The target is a DUF5329 domain-containing protein from Sphaerotilaceae.

Target sequence: MRPSLSPIFLAVAFSASLAVPMSAWADPLPPGAKAEVTALLGKLTASSCEFNRNGDWHSAAEAKSHLERKLSYLEDKNLVKTAEQFIERGASKSSMSGKPYLVRCGGAAPVESKTWLTRELAAVRAAGKGASAPSPSR

Starting minibinder: QPLPPPANHEDLQEMRRRFSPSMREMLAEMRARRKAGLPLPSDFSQFTPEELQRILDVYIMEMLD

Backbone model:
Amino acid sequence: MRPSLSPIFLAVAFSASLAVPMSAWADPLPPGAKAEVTALLGKLTASSCEFNRNGDWHSAAEAKSHLERKLSYLEDKNLVKTAEQFIERGASKSSMSGKPYLVRCGGAAPVESKTWLTRELAAVRAAGKGASAPSPSR
Amino acid sequence: QPLPPPANHEDLQEMRRRFSPSMREMLAEMRARRKAGLPLPSDFSQFTPEELQRILDVYIMEMLD
């Protein structure tokens, strides 16, 4: 049984009545890291896994949307430059409780989101080596 | 001295610990309005720009949890 998405919409929809300007110097993720994070979130949705935050299981689509909003916050505050930092700061644990986020796939036992995403990042990077002339490391 | 924006649970807790009573009261009001589906408060004139930014940072991190 999944929690309602209505609080999530309210939580993400920043009120226009807040007149505090964003930092004029917000610094988005560099394009390579942005591509890696995009690919990570695509692996999550392609896998049909579910994401537990705060005791509630969410669909892959809901999880992707939530993680994209986390990414936007981190970018706006200049708190992320790499996919690893995104995983650690946005996708690993609750900011309120400190409890780990979890991922479960295909009826398998849940694993920590940090562990799952770190593994998938390695796969994204391995797949990208033939396209971007990275240094051969073997 | 100014605190950086919170990146994680530990930063968020430390920042909330350092809030003045009026900052905590404002954050509580913002939470209550969000639960009620009401617009956020429009008058933040009692706060410096930095205080307001920290209130908003904490509020946003709580919403994104």

All structures here, and all gains, losses and ties in binding, are computed rather than measured.

Round 1 makes p.His9Phe + p.Asp65Gly. In binder helix 1, His9 hydrogen-bonds to the backbone of the target's Ser95–Gly98 loop, while the terminal Asp65 bonds to target Arg53, Asn54, Ser94, Ser95 and Tyr101. Predicted binding is enhanced, and the mutant becomes the current lead. In a shifted pose, Phe9 lies along Ser95–Gly98, and Gly65 bonds to Ser94, Ser95 and Tyr101 using only backbone. Binder Ala7 and Glu62 lose their packing against target Arg89 and Met96, respectively. The ring may cover the loop well and glycine may let the terminus settle closer, but their contributions cannot be separated.

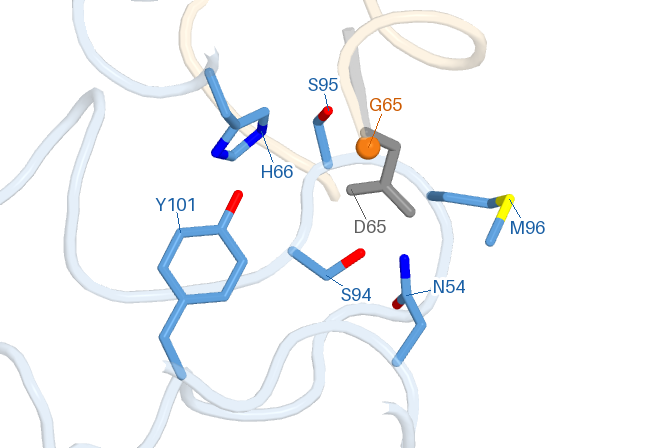
The p.Asp65Gly site, with the old side chain gray, the new residue orange, and target residues including Asn54, Ser94, Ser95 and Tyr101 blue. Throughout, dashed lines are the polar contacts of just the one model drawn; the description keeps to bonds found in a majority of the models.

Round 2 tries p.Pro5Arg + p.Phe9Leu + p.Glu62Arg. Pro5, in the binder's opening loop, rests on target Lys77, Phe9 covers the target loop, and Glu62 in helix 3 grazes target Ser95 and Met96. With these applied, contact with the target is expected to weaken sharply. No reliable bound arrangement emerges. Losing the ring or proline's rigidity could be responsible, as could adding positive charge near a site rich in lysine and arginine.

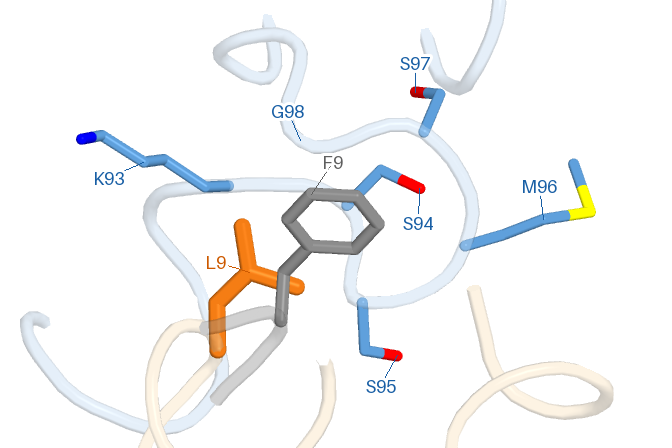
The p.Phe9Leu site with target residues Lys93 through Gly98.

Round 3 pairs p.Phe9Leu + p.Glu10Leu, replacing the ring on the target loop and its helix 1 neighbour, which forms a salt bridge with target Lys93. This binder is predicted to bind far less avidly than the current lead. It cannot be placed with confidence, perhaps because leucine supplies neither a flat face nor a negative charge.

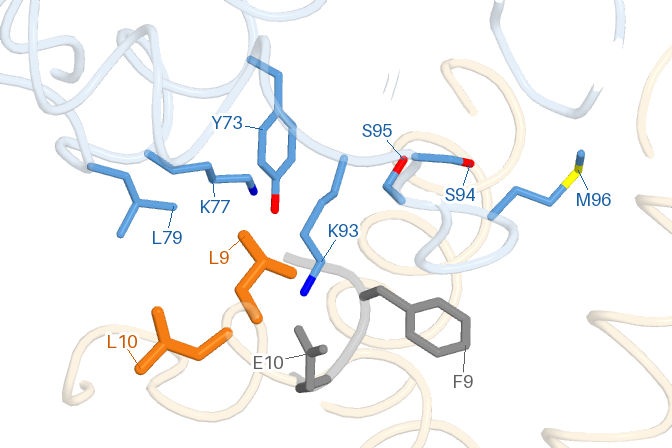
The p.Phe9Leu + p.Glu10Leu variant laid onto the earlier pose, with target Lys93 through Met96.

Round 4 introduces p.Glu14Arg + p.Met61Ile + p.Met63Ala. Met61, in helix 3, touches target Tyr73 and Ser95 and bonds to the latter through its backbone; Glu14 in helix 1 and Met63 in helix 3 make no lasting contact. Computed binding is enhanced, and all three mutations carry forward. Ile61 keeps the same partners, binder Glu62 regains target Met96, and binder Leu12 eases away from Ser95. A stiffer, branched side chain may fit position 61 better, though the other mutations could contribute indirectly.

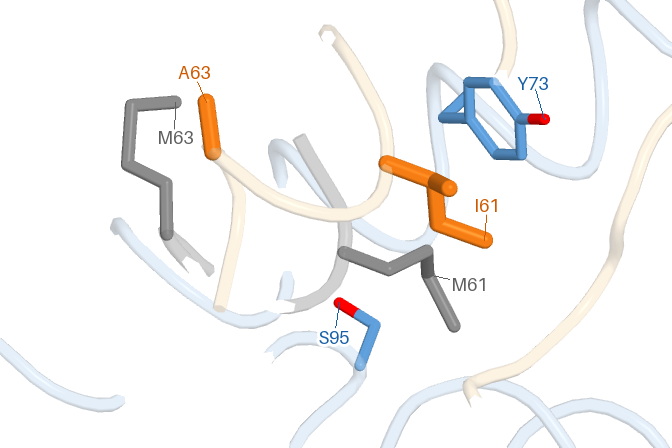
The p.Met61Ile + p.Met63Ala sites with target Tyr73 and Ser95.

Round 5 tests p.Pro6Phe + p.Ile61Leu. The backbone of Pro6, in the opening loop, hydrogen-bonds to target Tyr73, and Ile61 sits against both Tyr73 and Ser95. When the pair is applied, modelled binding weakens greatly. The pose moves, and Phe6 reaches target Leu74, Leu79 and Arg89 but lacks the Tyr73 bond. Leu61 retains Tyr73 and its backbone bond, yet no longer nestles against Ser95. Binder Pro5 and Glu62 also lose their contacts, so the new hydrophobic packing seems to cost the existing fit.

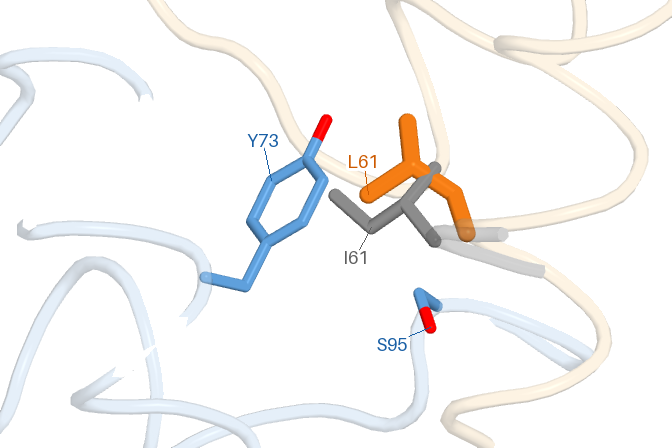
The p.Ile61Leu site with target Tyr73 and Ser95.

Round 6 combines p.Pro6Trp + p.Ala7His + p.Phe9Leu. Pro6 bonds to target Tyr73, Ala7 brushes target Leu74, Leu79 and Arg89, and Phe9 lies on the target loop. The variant is expected to bind much less avidly than the current lead. No dependable pose is found. Two bulkier residues may crowd the opening loop, although removing Phe9 could suffice.

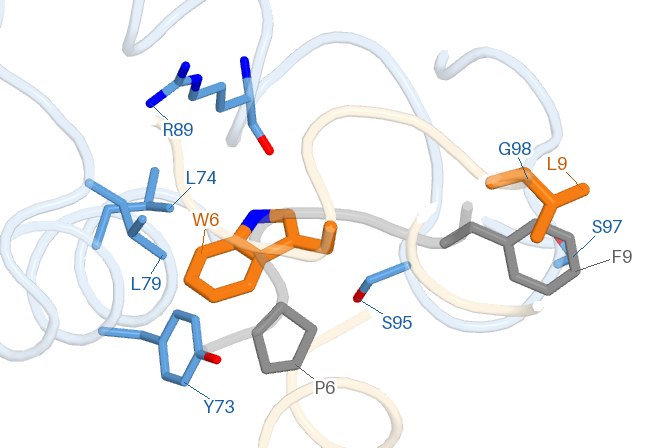
The p.Pro6Trp + p.Phe9Leu sites laid onto the earlier pose, with target Tyr73, Leu79, Arg89 and Ser95.

Round 7 makes p.Phe9Leu + p.Tyr59Glu + p.Leu64Met. Besides the ring on the target loop, this changes two helix 3 residues: Tyr59 has no stable partner, whereas Leu64 lies against target Arg69, Lys70 and Tyr73 and bonds through its backbone to His66. Predicted binding is greatly diminished, with no trustworthy placement. Every Leu9 variant so far shares this result, which casts suspicion on that mutation without isolating it.

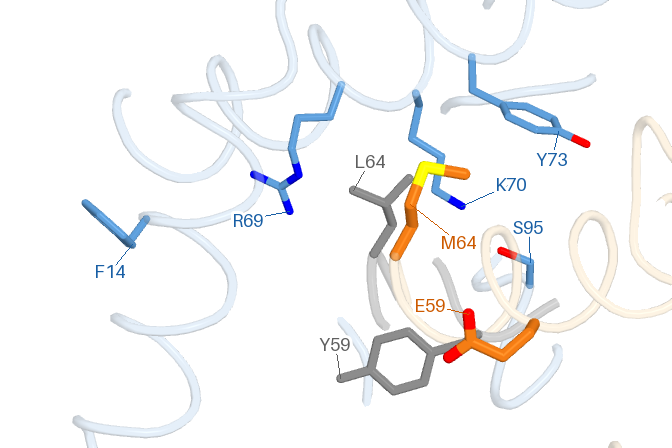
The p.Tyr59Glu + p.Leu64Met sites with target Arg69, Lys70 and Tyr73.

Round 8 tries p.Phe9His + p.Ile61Ser + p.Gly65Leu. All three original residues meet target Ser95, with Ile61 also touching target Tyr73 and Gly65 bonding to target Ser94 and Tyr101. Once these are applied, contact is predicted to weaken severely. The binder's position is uncertain. Histidine is compatible with the starting pose, so lost hydrophobic bulk at 61 or crowding at 65 may be part of the cause.

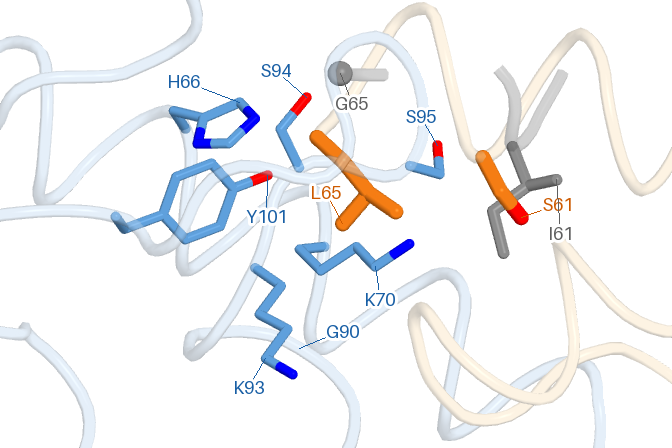
The p.Ile61Ser + p.Gly65Leu sites with target His66, Ser94, Ser95 and Tyr101.

Round 9 tests p.Asp57Glu + p.Glu62His in helix 3, where Asp57 forms a salt bridge with target Lys77 and Glu62 leans on target Met96. This binder is expected to bind about as avidly as the current lead, which stays in place. Both contacts survive. Apparently either acid can reach the lysine, and the Met96 contact does not need a negative charge.

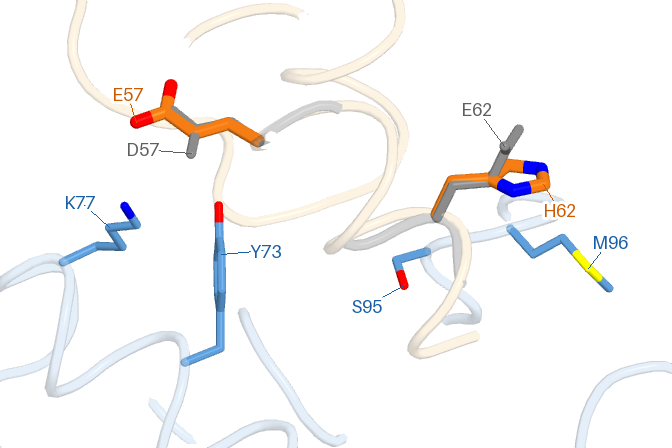
The p.Asp57Glu + p.Glu62His sites with target Lys77 and Met96.

Round 10 introduces p.Phe9Ser + p.Leu56Val + p.Ile60Leu. Phe9 spans target Ser95–Gly98; in helix 3, Ile60 touches target Tyr73 and Leu56 has no regular partner. The mutant's computed binding is much diminished. The pose shifts, Ser9 reaches only Ser95, and neither Val56 nor Leu60 holds a contact. Thinner packing on both the loop and Tyr73 is the likely cost.

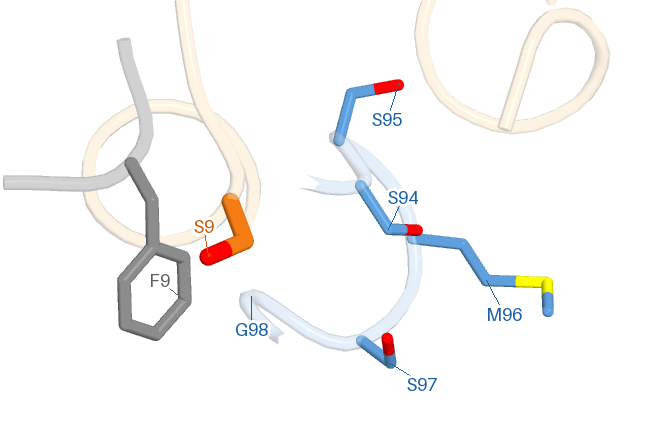
The p.Phe9Ser site with target residues Ser94 through Gly98.

Round 11 combines p.Leu12His + p.Phe44Trp + p.Ile61Thr. Leu12 in helix 1 skims target Ser95, Phe44 sits in a binder loop without sustained target contact, and Ile61 bridges target Tyr73 and Ser95. With these applied, predicted binding weakens markedly. His12 and Trp44 add no contacts, and Thr61 keeps only the backbone bond to Ser95. Threonine branches like isoleucine but is smaller and polar, suggesting that branching alone is insufficient.

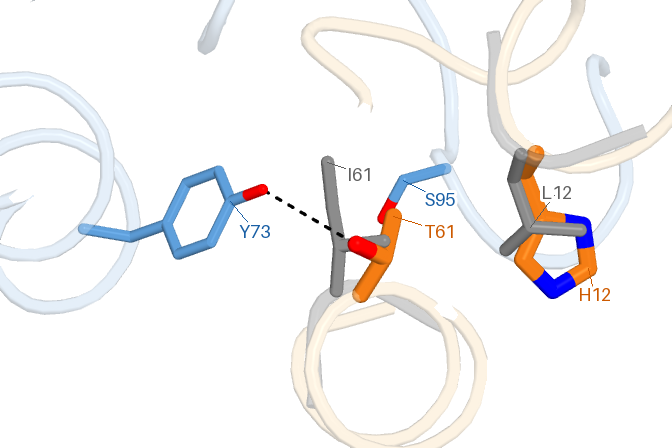
The p.Leu12His + p.Ile61Thr sites with target Tyr73 and Ser95.

Round 12 pairs p.Glu10Gln + p.Ile61Arg. In the current lead, Glu10 only grazes target Lys93, while Ile61 rests on target Tyr73 and Ser95. The variant is modelled to bind far less avidly. Gln10 has no steady partner, and Arg61 keeps Tyr73 but bonds to the backbone of target Arg89 in an altered pose. Binder Leu12 regains Ser95, but the bonds from binder Pro6 to Tyr73 and Gly65 to Ser95 disappear. The long arginine may pull the interface out of register.

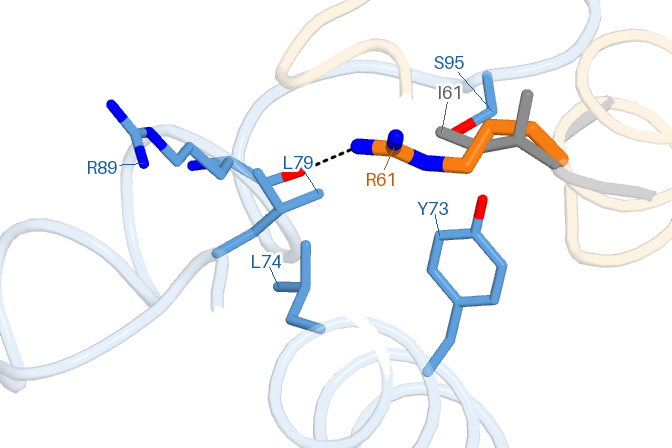
The p.Ile61Arg site, with the old binder laid onto the new pose beside target Tyr73, Arg89 and Ser95.

Round 13 makes p.Leu12Met + p.Arg16Ile + p.Ser22Glu. Leu12 lightly touches target Ser95, and neither Arg16 in helix 1 nor Ser22 in helix 2 consistently meets the target. Predicted binding is enhanced, making this mutant the current lead. Met12 still only skims Ser95 and the others gain no partner, so the contacts do not explain the improvement.

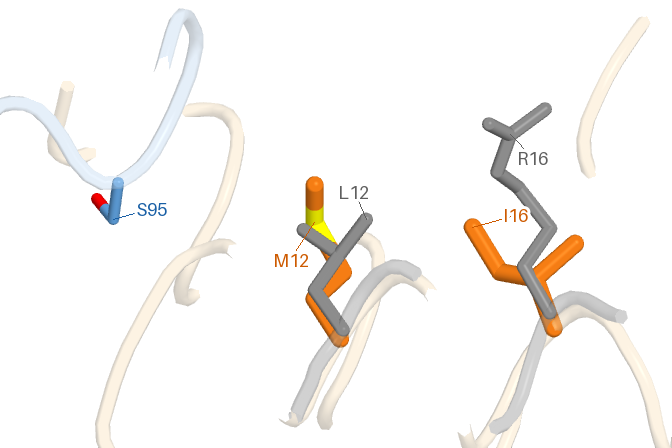
The p.Leu12Met + p.Arg16Ile sites with target Ser95.

Round 14 tries p.Pro6Asn + p.Asp57Arg, changing the residues that bond to target Tyr73 and pair with target Lys77, respectively. When both are applied, contact is expected to weaken drastically. No convincing complex forms. Arginine would plausibly repel Lys77, and asparagine may loosen a loop that proline holds in shape.

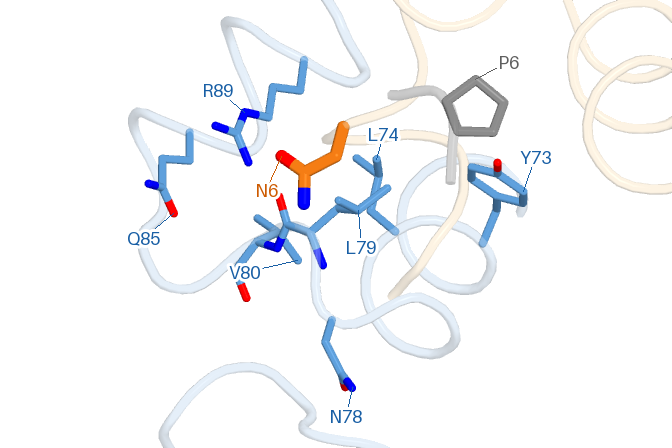
The p.Pro6Asn site laid onto the earlier pose, with target Tyr73, Leu74, Leu79 and Arg89.

Round 15 tests p.Gln53Glu + p.Asp57Tyr in helix 3. Gln53 brushes target Lys77, the salt-bridge partner of Asp57. This binder is predicted to bind much less avidly than the current lead. Tyr57 lies against the lysine without pairing with its charge, and Glu53 makes no lasting contact. The lost salt bridge probably matters, and an acid one turn away does not replace it.

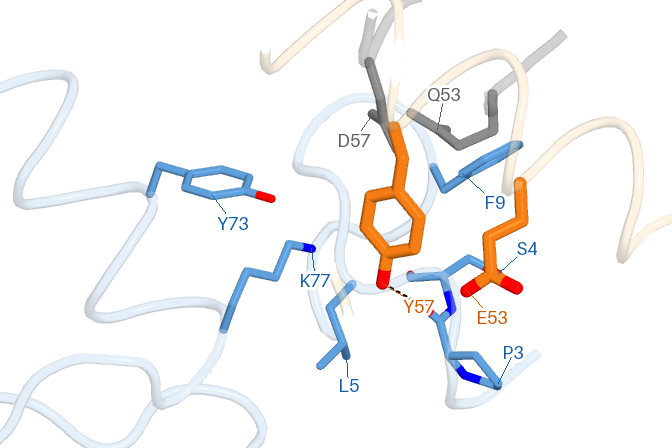
The p.Gln53Glu + p.Asp57Tyr sites with target Tyr73 and Lys77.

Round 16 introduces p.Pro5Val + p.Ala7His + p.Ile60Pro. Pro5 rests on target Lys77, Ala7 skims target Leu74, Leu79 and Arg89, and Ile60 meets target Tyr73. Computed binding is heavily diminished, and the pose is unresolved. Proline may distort helix 3, which carries much of the interface, though the loop mutations may share the blame.

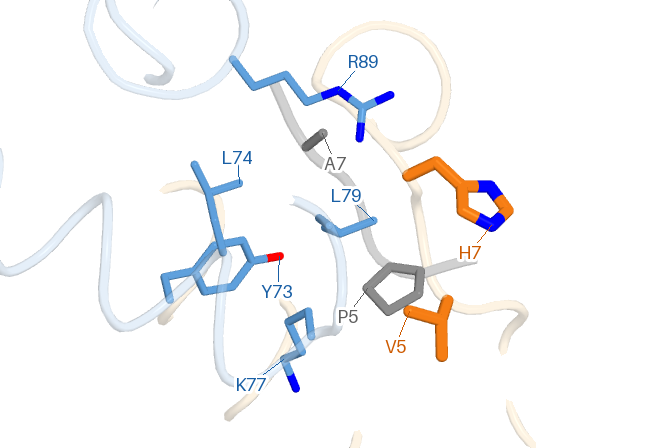
The p.Pro5Val + p.Ala7His sites laid onto the earlier pose, with target Leu74, Lys77, Leu79 and Arg89.

The best design overall comes from round 13 and carries p.His9Phe + p.Leu12Met + p.Glu14Arg + p.Arg16Ile + p.Ser22Glu + p.Met61Ile + p.Met63Ala + p.Asp65Gly. It is predicted to bind far better than the start, with a confidently modelled interface.

Final sequence: QPLPPPANFEDMQRMIRRFSPEMREMLAEMRARRKAGLPLPSDFSQFTPEELQRILDVYIIEALG

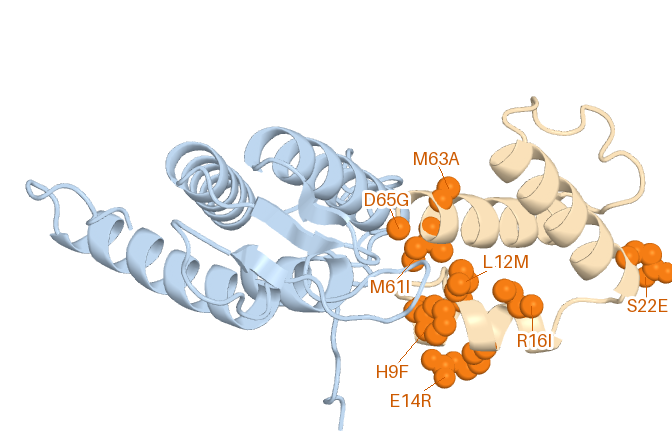
The whole final complex, with the target pale blue, the binder pale orange and side chains that differ from the start as orange spheres.

The predictions favor a binder that holds both the target's Ser94–Gly98 loop and its helical face around Tyr73. On the loop side, they favor phenylalanine at binder position 9 and a terminal Gly65 whose backbone bonds to target Ser94, Ser95 and Tyr101. On the helical side, the binder's hydrophobic Ile60, Ile61 and Leu64 gather around Tyr73, with Ile61 also reaching Ser95. Binder Pro6 adds a backbone bond to Tyr73, while target Lys77 is met by binder Pro5 and an acid at 57, either aspartate or glutamate. Position 62 accepts glutamate or histidine against target Met96, and changes outside the main contacts can also help.

The predictions disfavor leucine or serine at binder position 9, leucine or polar and charged residues at 61, loss of the acid at 57, replacement of Pro5, Pro6 or Ile60, and leucine at 65. Because every round changes several residues, these preferences are inferred from combinations, and are best supported at the repeatedly varied positions 9 and 61.